User: Which surface does this 80-residue minibinder cover on its target, a transthyretin/hydroxyisourate hydrolase domain-containing protein from Pseudomonadota?

Target: MATVSSHILNAVDGTHAAGVAVRLINLGTGETLFDTMTDAGGRLKEVVSRIDRDAEYELTFDVGAYWVARGIAPRMREIVLRFGMPDDDGTYHSPIIASPNGYSVWTSE

Starting binder: SVLVERVMAALRKKYPEAASIRAEDDEGFVPLTARRADGSLLLIATVELTDDPDYAKLRISRGLRHYEAEFRNGEIYRVQ

The two are predicted to dock like this:
């Protein structure tokens, strides 16, 4: 089983970006592994099973809806990360600092 | 962590308007949120943790700009 996680900070005011919709799709099969939201601390942590080590996965953050709910109309609607999960017991952590029209992301390990 | 405390000290030196800096715990990364005396956001600096107390890669968000920096031997340098 693999862990897919993130932590999103709002770069406008330094708060946690809570309630950001996040989904993970296996692009090979079209299967949605999860479709959820960041918690009150701006965190996502999902354990996923039956990983295909040869598949490409797509993790999508709907930051546009988050900004619109806060009265900001950004040009960038989504942050999309595409990655493989070659270690089916791995942790895939992608923390984000998000502005309306820019972001910073790292992937750990 | 000694590294995080040294980065916080370097941030206060470089940005004297930082009235407070709050560290959050995260896996492998520590976001540092610096605020002015009026509570407004000055910057966020995320520290990539290492075992070296004198070196870290940083990602800084300030003024809606995002850039890389390095902490080395008590000083912070912007990496283009």
């Amino acid at each position: 089983m693999a862990t897919v996680s993130s932590h999103i900070l709002n770069a406008v005011d330094g708060t946690h970006a809570a309630g950001v919709a996040v989904r993970l799709i296996n692009l090979g099969t079209g299967e949605t592994l999860f479709d959820t939201m960041t918690d009150a601390g701006g965190r996502l942590k999902e354990v996923v099973s039956r990983i295909d080590r040869d598949a490409e996965y797509e993790l999508t953050f709907d930051v546009g809806a988050y900004w619109v709910a806060r009265g900001i109309a950004p040009r960038m609607r989504e942050i999309v990360l595409r990655f493989g999960m070659p270690d089916d017991d791995g942790t895939y952590h992608s923390p984000i600092i998000a502005s309306p029209n820019g972001y910073s992301v790292w992937t750990s390990e | 962590s000694v590294l995080v405390e040294r980065v916080m000290a370097a941030l206060r030196k470089k940005y004297p308007e930082a009235a407070s800096i709050r560290a959050e715990d995260d896996e492998g990364f520590v976001p540092l949120t610096a605020r002015r005396a009026d509570g407004s956001l000055l910057l966020i600096a995320t520290v990539e943790l290492t075992d070296d107390p004198d070196y870290a890669k940083l990602r800084i968000s300030r003024g809606l700009r995002h850039y890389e920096a390095e902490f080395r031997n008590g000083e912070i340098y912007r990496v283009q």

Expert: It covers several strands and their neighbouring loops, including the target's polar His7, Arg43 and His93 and its hydrophobic Leu9, Ile97 and Trp106. All structures and binding outcomes here are computed predictions, not measurements. Each variant is compared with the reference, the best design so far.

User: What does D26T do in the binder's first strand?

Expert: It is predicted to impair binding, so the starting design remains the reference. Asp26 hydrogen-bonds to target His7 and His93 and forms a salt bridge with Arg43. Neutral threonine manages only a hydrogen bond to Arg43, suggesting that this polar cluster prefers a carboxylate.

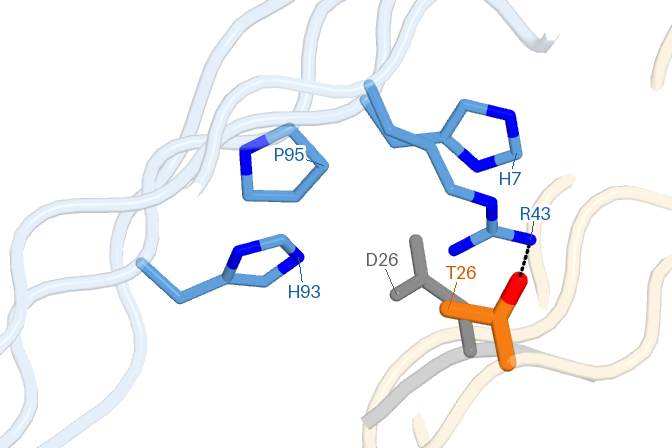
D26T with target His7, Arg43 and His93, showing the old side chain in gray, the new in orange and target residues in blue. Only one of the repeated predictions is pictured each time, with dashes for its possible hydrogen bonds; only those that persist from model to model count as bonds in the text.

User: What about P31I and I44L, in the second and third strands?

Expert: This variant is expected to be a stronger binder and becomes the reference. Ile31 touches target Leu9, as proline does. Residue 44 keeps target Ile97 but trades Leu9 for Ala11 and Gly14, while binder Glu24 gains a salt bridge to target Arg43. The hydrophobic fit may be better, though neither edit can be credited alone.

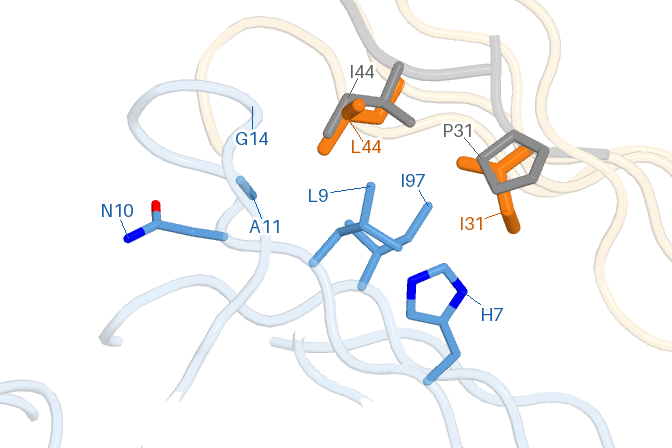
P31I and I44L with target Leu9, Ala11, Gly14 and Ile97.

User: And T46M with K57R, in the third and fourth strands?

Expert: Predicted binding improves, and both edits carry forward. Thr46 meets only target Trp106, whereas the longer, nonpolar methionine also reaches Pro95 and Ile97. Residue 57 rests against that tryptophan either way. The wider hydrophobic coverage is a plausible cause, but is not tested separately.

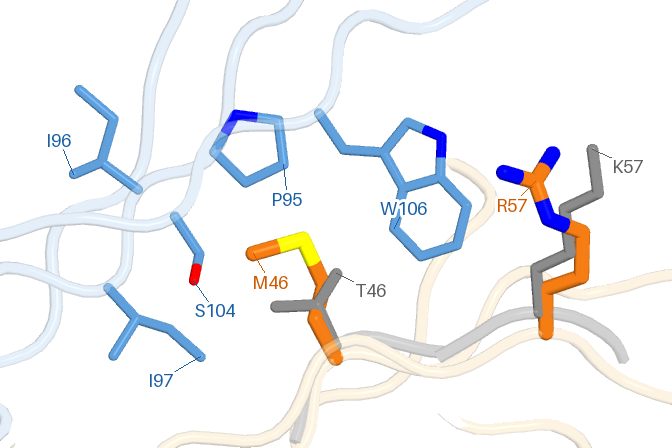
T46M and K57R with target Pro95, Ile97 and Trp106.

User: How do R22Y in the first strand and E27V in the following loop fare?

Expert: Predicted binding is about the same, so the reference stands. Arg22 only grazes target Gly14, and tyrosine finds no lasting partner. Valine preserves glutamate's contact with target His93, which apparently needs no charge.

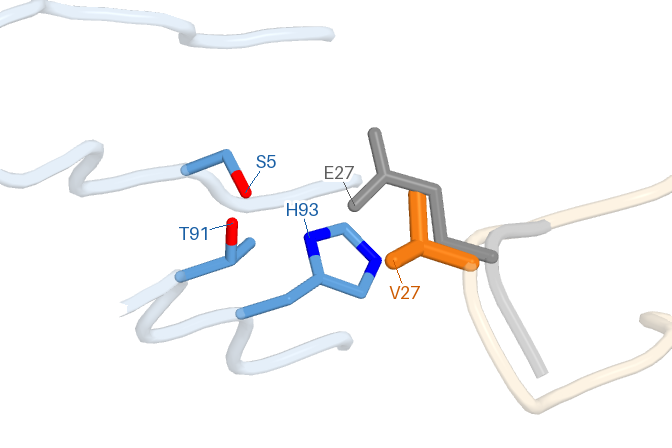
E27V with target Ser5, Thr91 and His93.

User: What happens with E24Q and R59H, in the first and fourth strands?

Expert: The pair is expected to give a weaker binder and is dropped. Glu24 touches target His7, hydrogen-bonds to His16 and pairs with Arg43, while neutral glutamine merely brushes His16. His59 hydrogen-bonds to target Trp106 but lacks arginine's contact with Ser104, and binder Glu48 and Arg57 lose touch with the tryptophan. Either edit could be responsible.

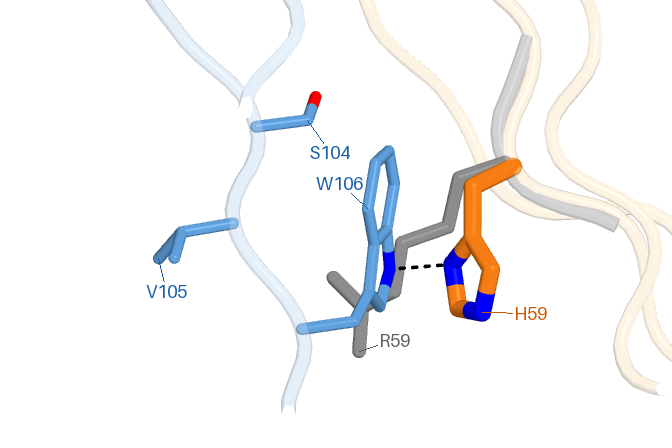
R59H with target Ser104, Val105 and Trp106.

User: What about the loop edits E27K and L64V?

Expert: Together they are predicted to impair binding, and neither is kept. Lys27 still meets target His93 but brings a positive charge near target Lys45. The shorter Val64 loses leucine's contacts with target Ala11 and Val12. Repulsion and lost packing may both contribute.

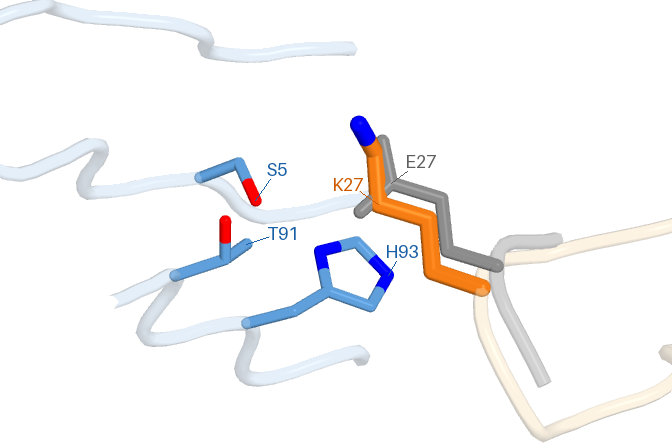
E27K with target Ser5, Thr91 and His93.

User: And E27D with E48D, the latter in the third strand?

Expert: Expected binding hardly changes, leaving the reference in place. The shorter acids keep their respective contacts with target His93 and Trp106. Asp48 avoids Glu48's close approach to the like-charged target Glu109, without evident benefit in this pair.

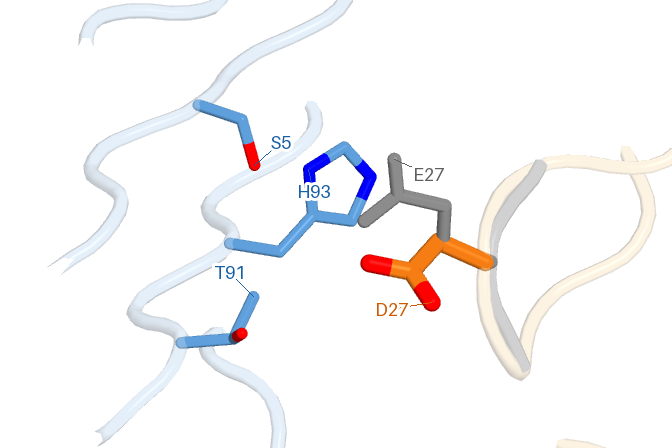
E27D with target Ser5, Thr91 and His93.

User: What do R57E and R59Y do in the fourth strand?

Expert: They are expected to make a weaker binder, so both arginines stay. Glu57 loses hold of target Trp106, while Tyr59 keeps that contact but gives up target Ser104. Binder Glu48 also leaves the tryptophan, so thinner coverage of this patch may explain the result.

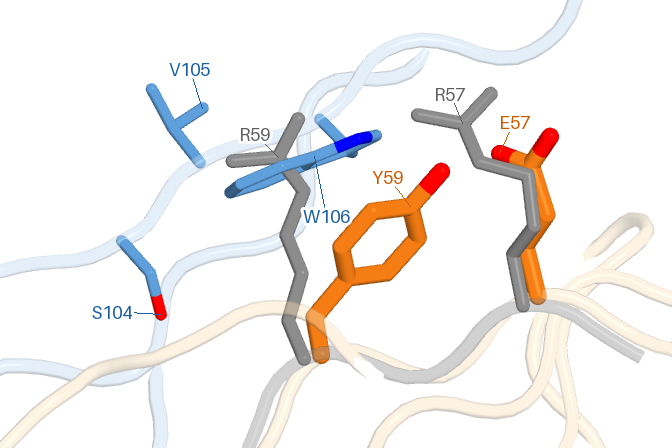
R57E and R59Y with target Ser104, Val105 and Trp106.

User: How does the loop edit L41F fare?

Expert: Predicted binding stays level, and leucine is retained. Leu41 lies against target Asp13 and Gly14, and the larger ring adds Ala11 and Val12. However, binder Leu64 loses target Ala11, so contact may simply be redistributed.

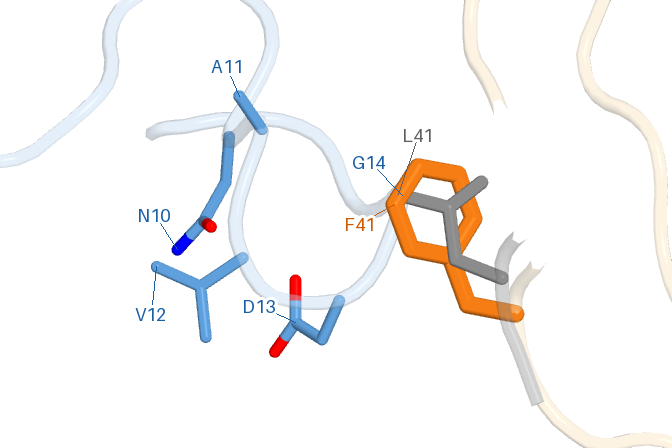
L41F with target Ala11, Val12, Asp13 and Gly14.

User: What about R57D alone?

Expert: It is predicted to bind about as well as the reference, which stays. Aspartate still touches target Trp106 despite the reversed charge. Position 57 therefore seems not to need a positive side chain, and charge reversal alone is unlikely to explain the R57E and R59Y result.

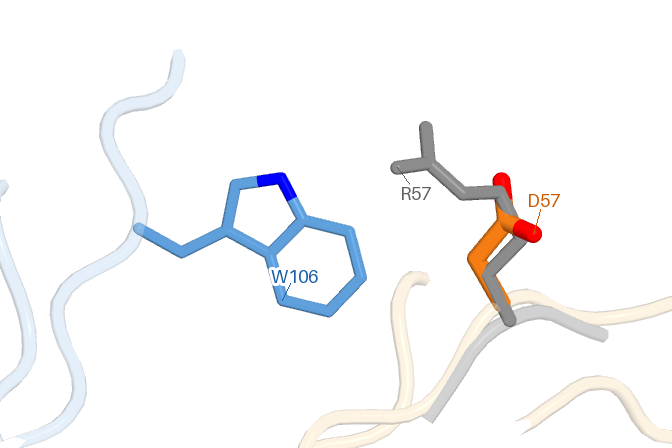
R57D with target Trp106.

User: And D26L with F29W, the latter in the second strand?

Expert: This variant is expected to be a far weaker binder and is discarded. Leu26 touches target His7 and has a backbone hydrogen bond to His93, but cannot reproduce aspartate's side-chain hydrogen bonds or salt bridge. Binder Asp25 also loses its backbone bond to target Arg43. Trp29 keeps phenylalanine's partners and adds target His93. The broken polar network is a likely cause, although the larger ring may contribute.

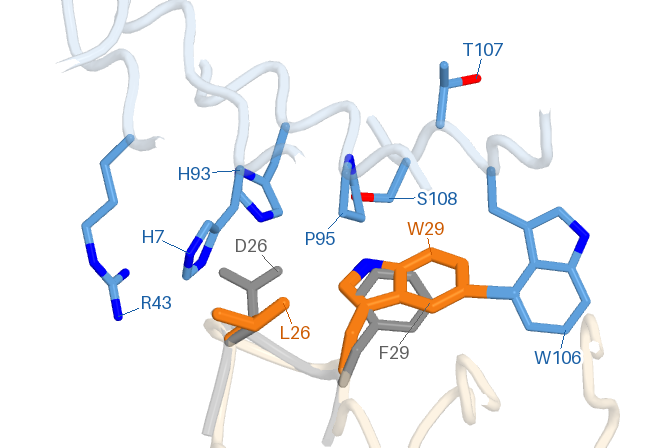
D26L and F29W with target His7, Arg43, His93 and Trp106.

User: What comes of E24S with L58Y, a fourth-strand edit?

Expert: They are predicted to impair binding severely, so the reference holds. Ser24 loses glutamate's contacts with target His7, His16 and Arg43, probably because it is short and uncharged. Leu58 only skims target Trp106 and Tyr58 has no stable partner, though an effect on the binder's fold remains possible.

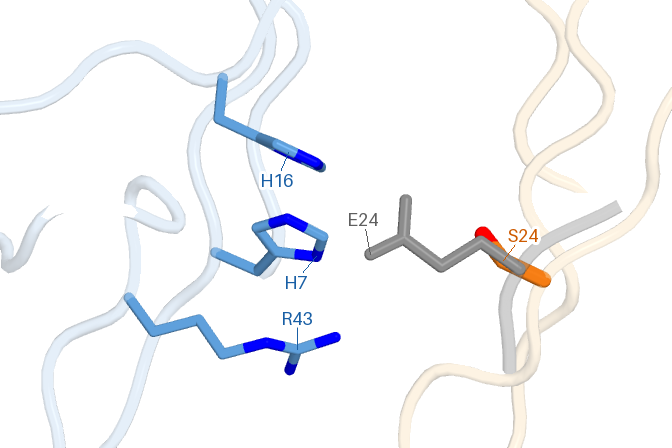
E24S with target His7, His16 and Arg43.

User: And E24W with S61P, another fourth-strand edit?

Expert: A much weaker binder is expected, and neither edit carries forward. Trp24 also loses all of glutamate's target contacts, so bulk seems no substitute for the acid. Pro61 sits more closely against target Ala11 and Ile97 than serine does, but proline can distort a strand and may share the blame.

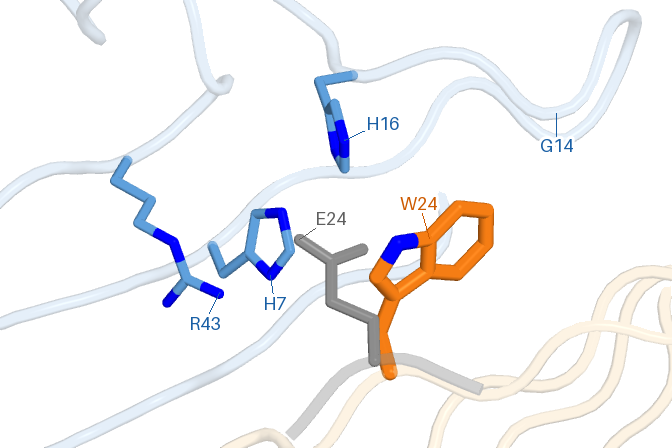
E24W with target His7, His16 and Arg43.

User: What about F29W with A45L, in the second and third strands?

Expert: Binding is predicted to weaken, so the reference is unchanged. Here Trp29 keeps target Pro95 and Trp106 but loses Ser108, and binder Met46 leaves target Trp106. Leu45 lacks even alanine's faint contact with target Ile97. The added bulk at either position may disturb the fit.

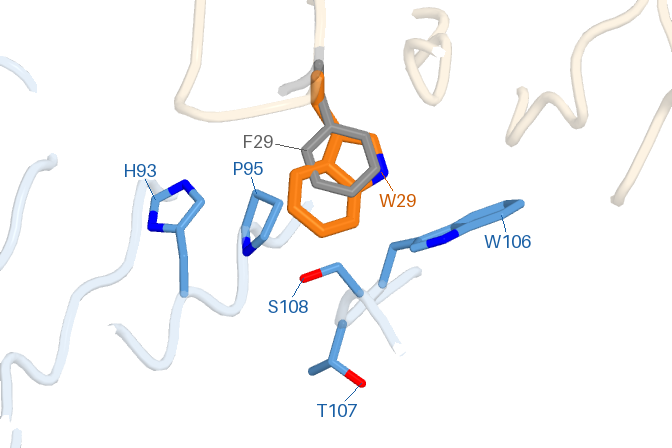
F29W with target Pro95, Trp106 and Ser108.

User: What does M46I do?

Expert: It makes little difference to predicted binding, and methionine stays. Isoleucine reaches the same target residues, Pro95, Ile97 and Trp106, suggesting that this patch accepts either hydrophobic shape.

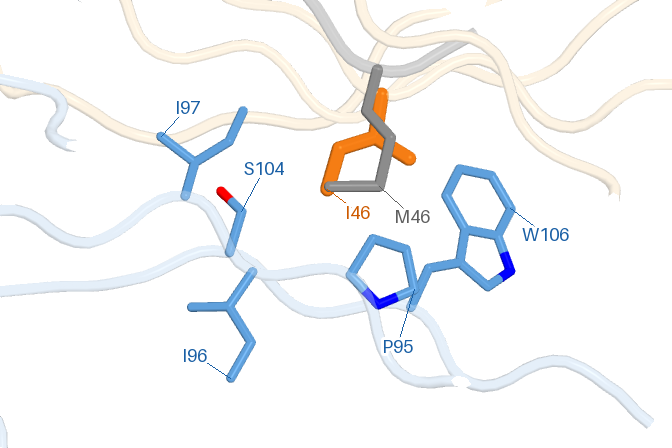
M46I with target Pro95, Ile97 and Trp106.

User: And E48R?

Expert: It is predicted to improve binding, and the variant becomes the reference. Glu48 sits near target Glu109, a like charge. Arginine forms a salt bridge with it instead, hydrogen-bonds to the backbone of target Thr107 and keeps the Trp106 contact. Binder Phe29 and Arg59 gain contacts too. Since the Asp48 variant shows no benefit, creating attraction probably matters more than merely easing repulsion.

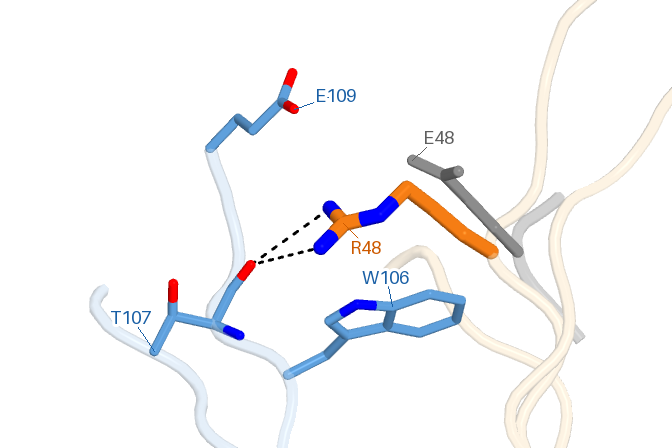
E48R with target Trp106, Thr107 and Glu109.

User: Which design is best overall, and what does this target want from a binder?

Expert: The best carries P31I, I44L, T46M, E48R and K57R, and is expected to be a far stronger binder than the start, with a confidently modelled interface.

Final binder: SVLVERVMAALRKKYPEAASIRAEDDEGFVILTARRADGSLLLLAMVRLTDDPDYARLRISRGLRHYEAEFRNGEIYRVQ

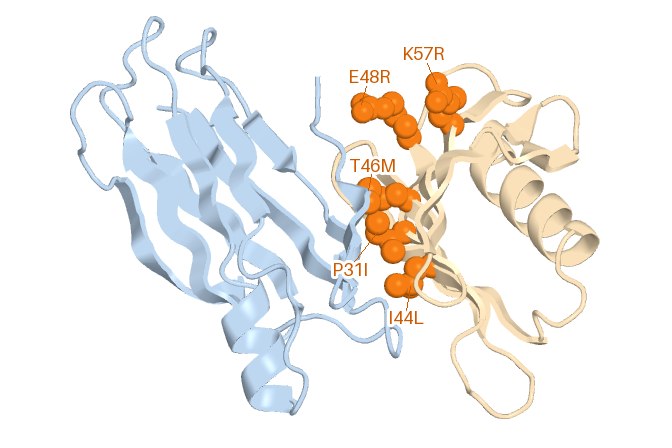
The whole final complex, with the target in pale blue, the binder in pale orange and side chains that differ from the start as orange spheres.

The predictions favor acids at binder positions 24 and 26, facing target His7, His16, Arg43 and His93, and arginine at 48, opposite target Glu109. Single edits support the choices at 26 and 48, while the case for 24 rests on paired edits.

Between these charged sites, they favor hydrophobic side chains: binder Ile31 and Leu44 around target Leu9, and Phe29 with methionine or isoleucine at 46 over target Pro95 and Trp106. Binder Arg59 and Leu64 also seem worth keeping, though most of this evidence comes from pairs. Binder His66 hydrogen-bonds to target Ser99 and Ser104, but its importance is untested.

Binder positions 27, 41 and 57 tolerate some variety. The predictions argue against removing the acids at 24 and 26 and, less certainly, against lysine at 27, tryptophan at 29, proline at 61 or a shorter side chain at 64.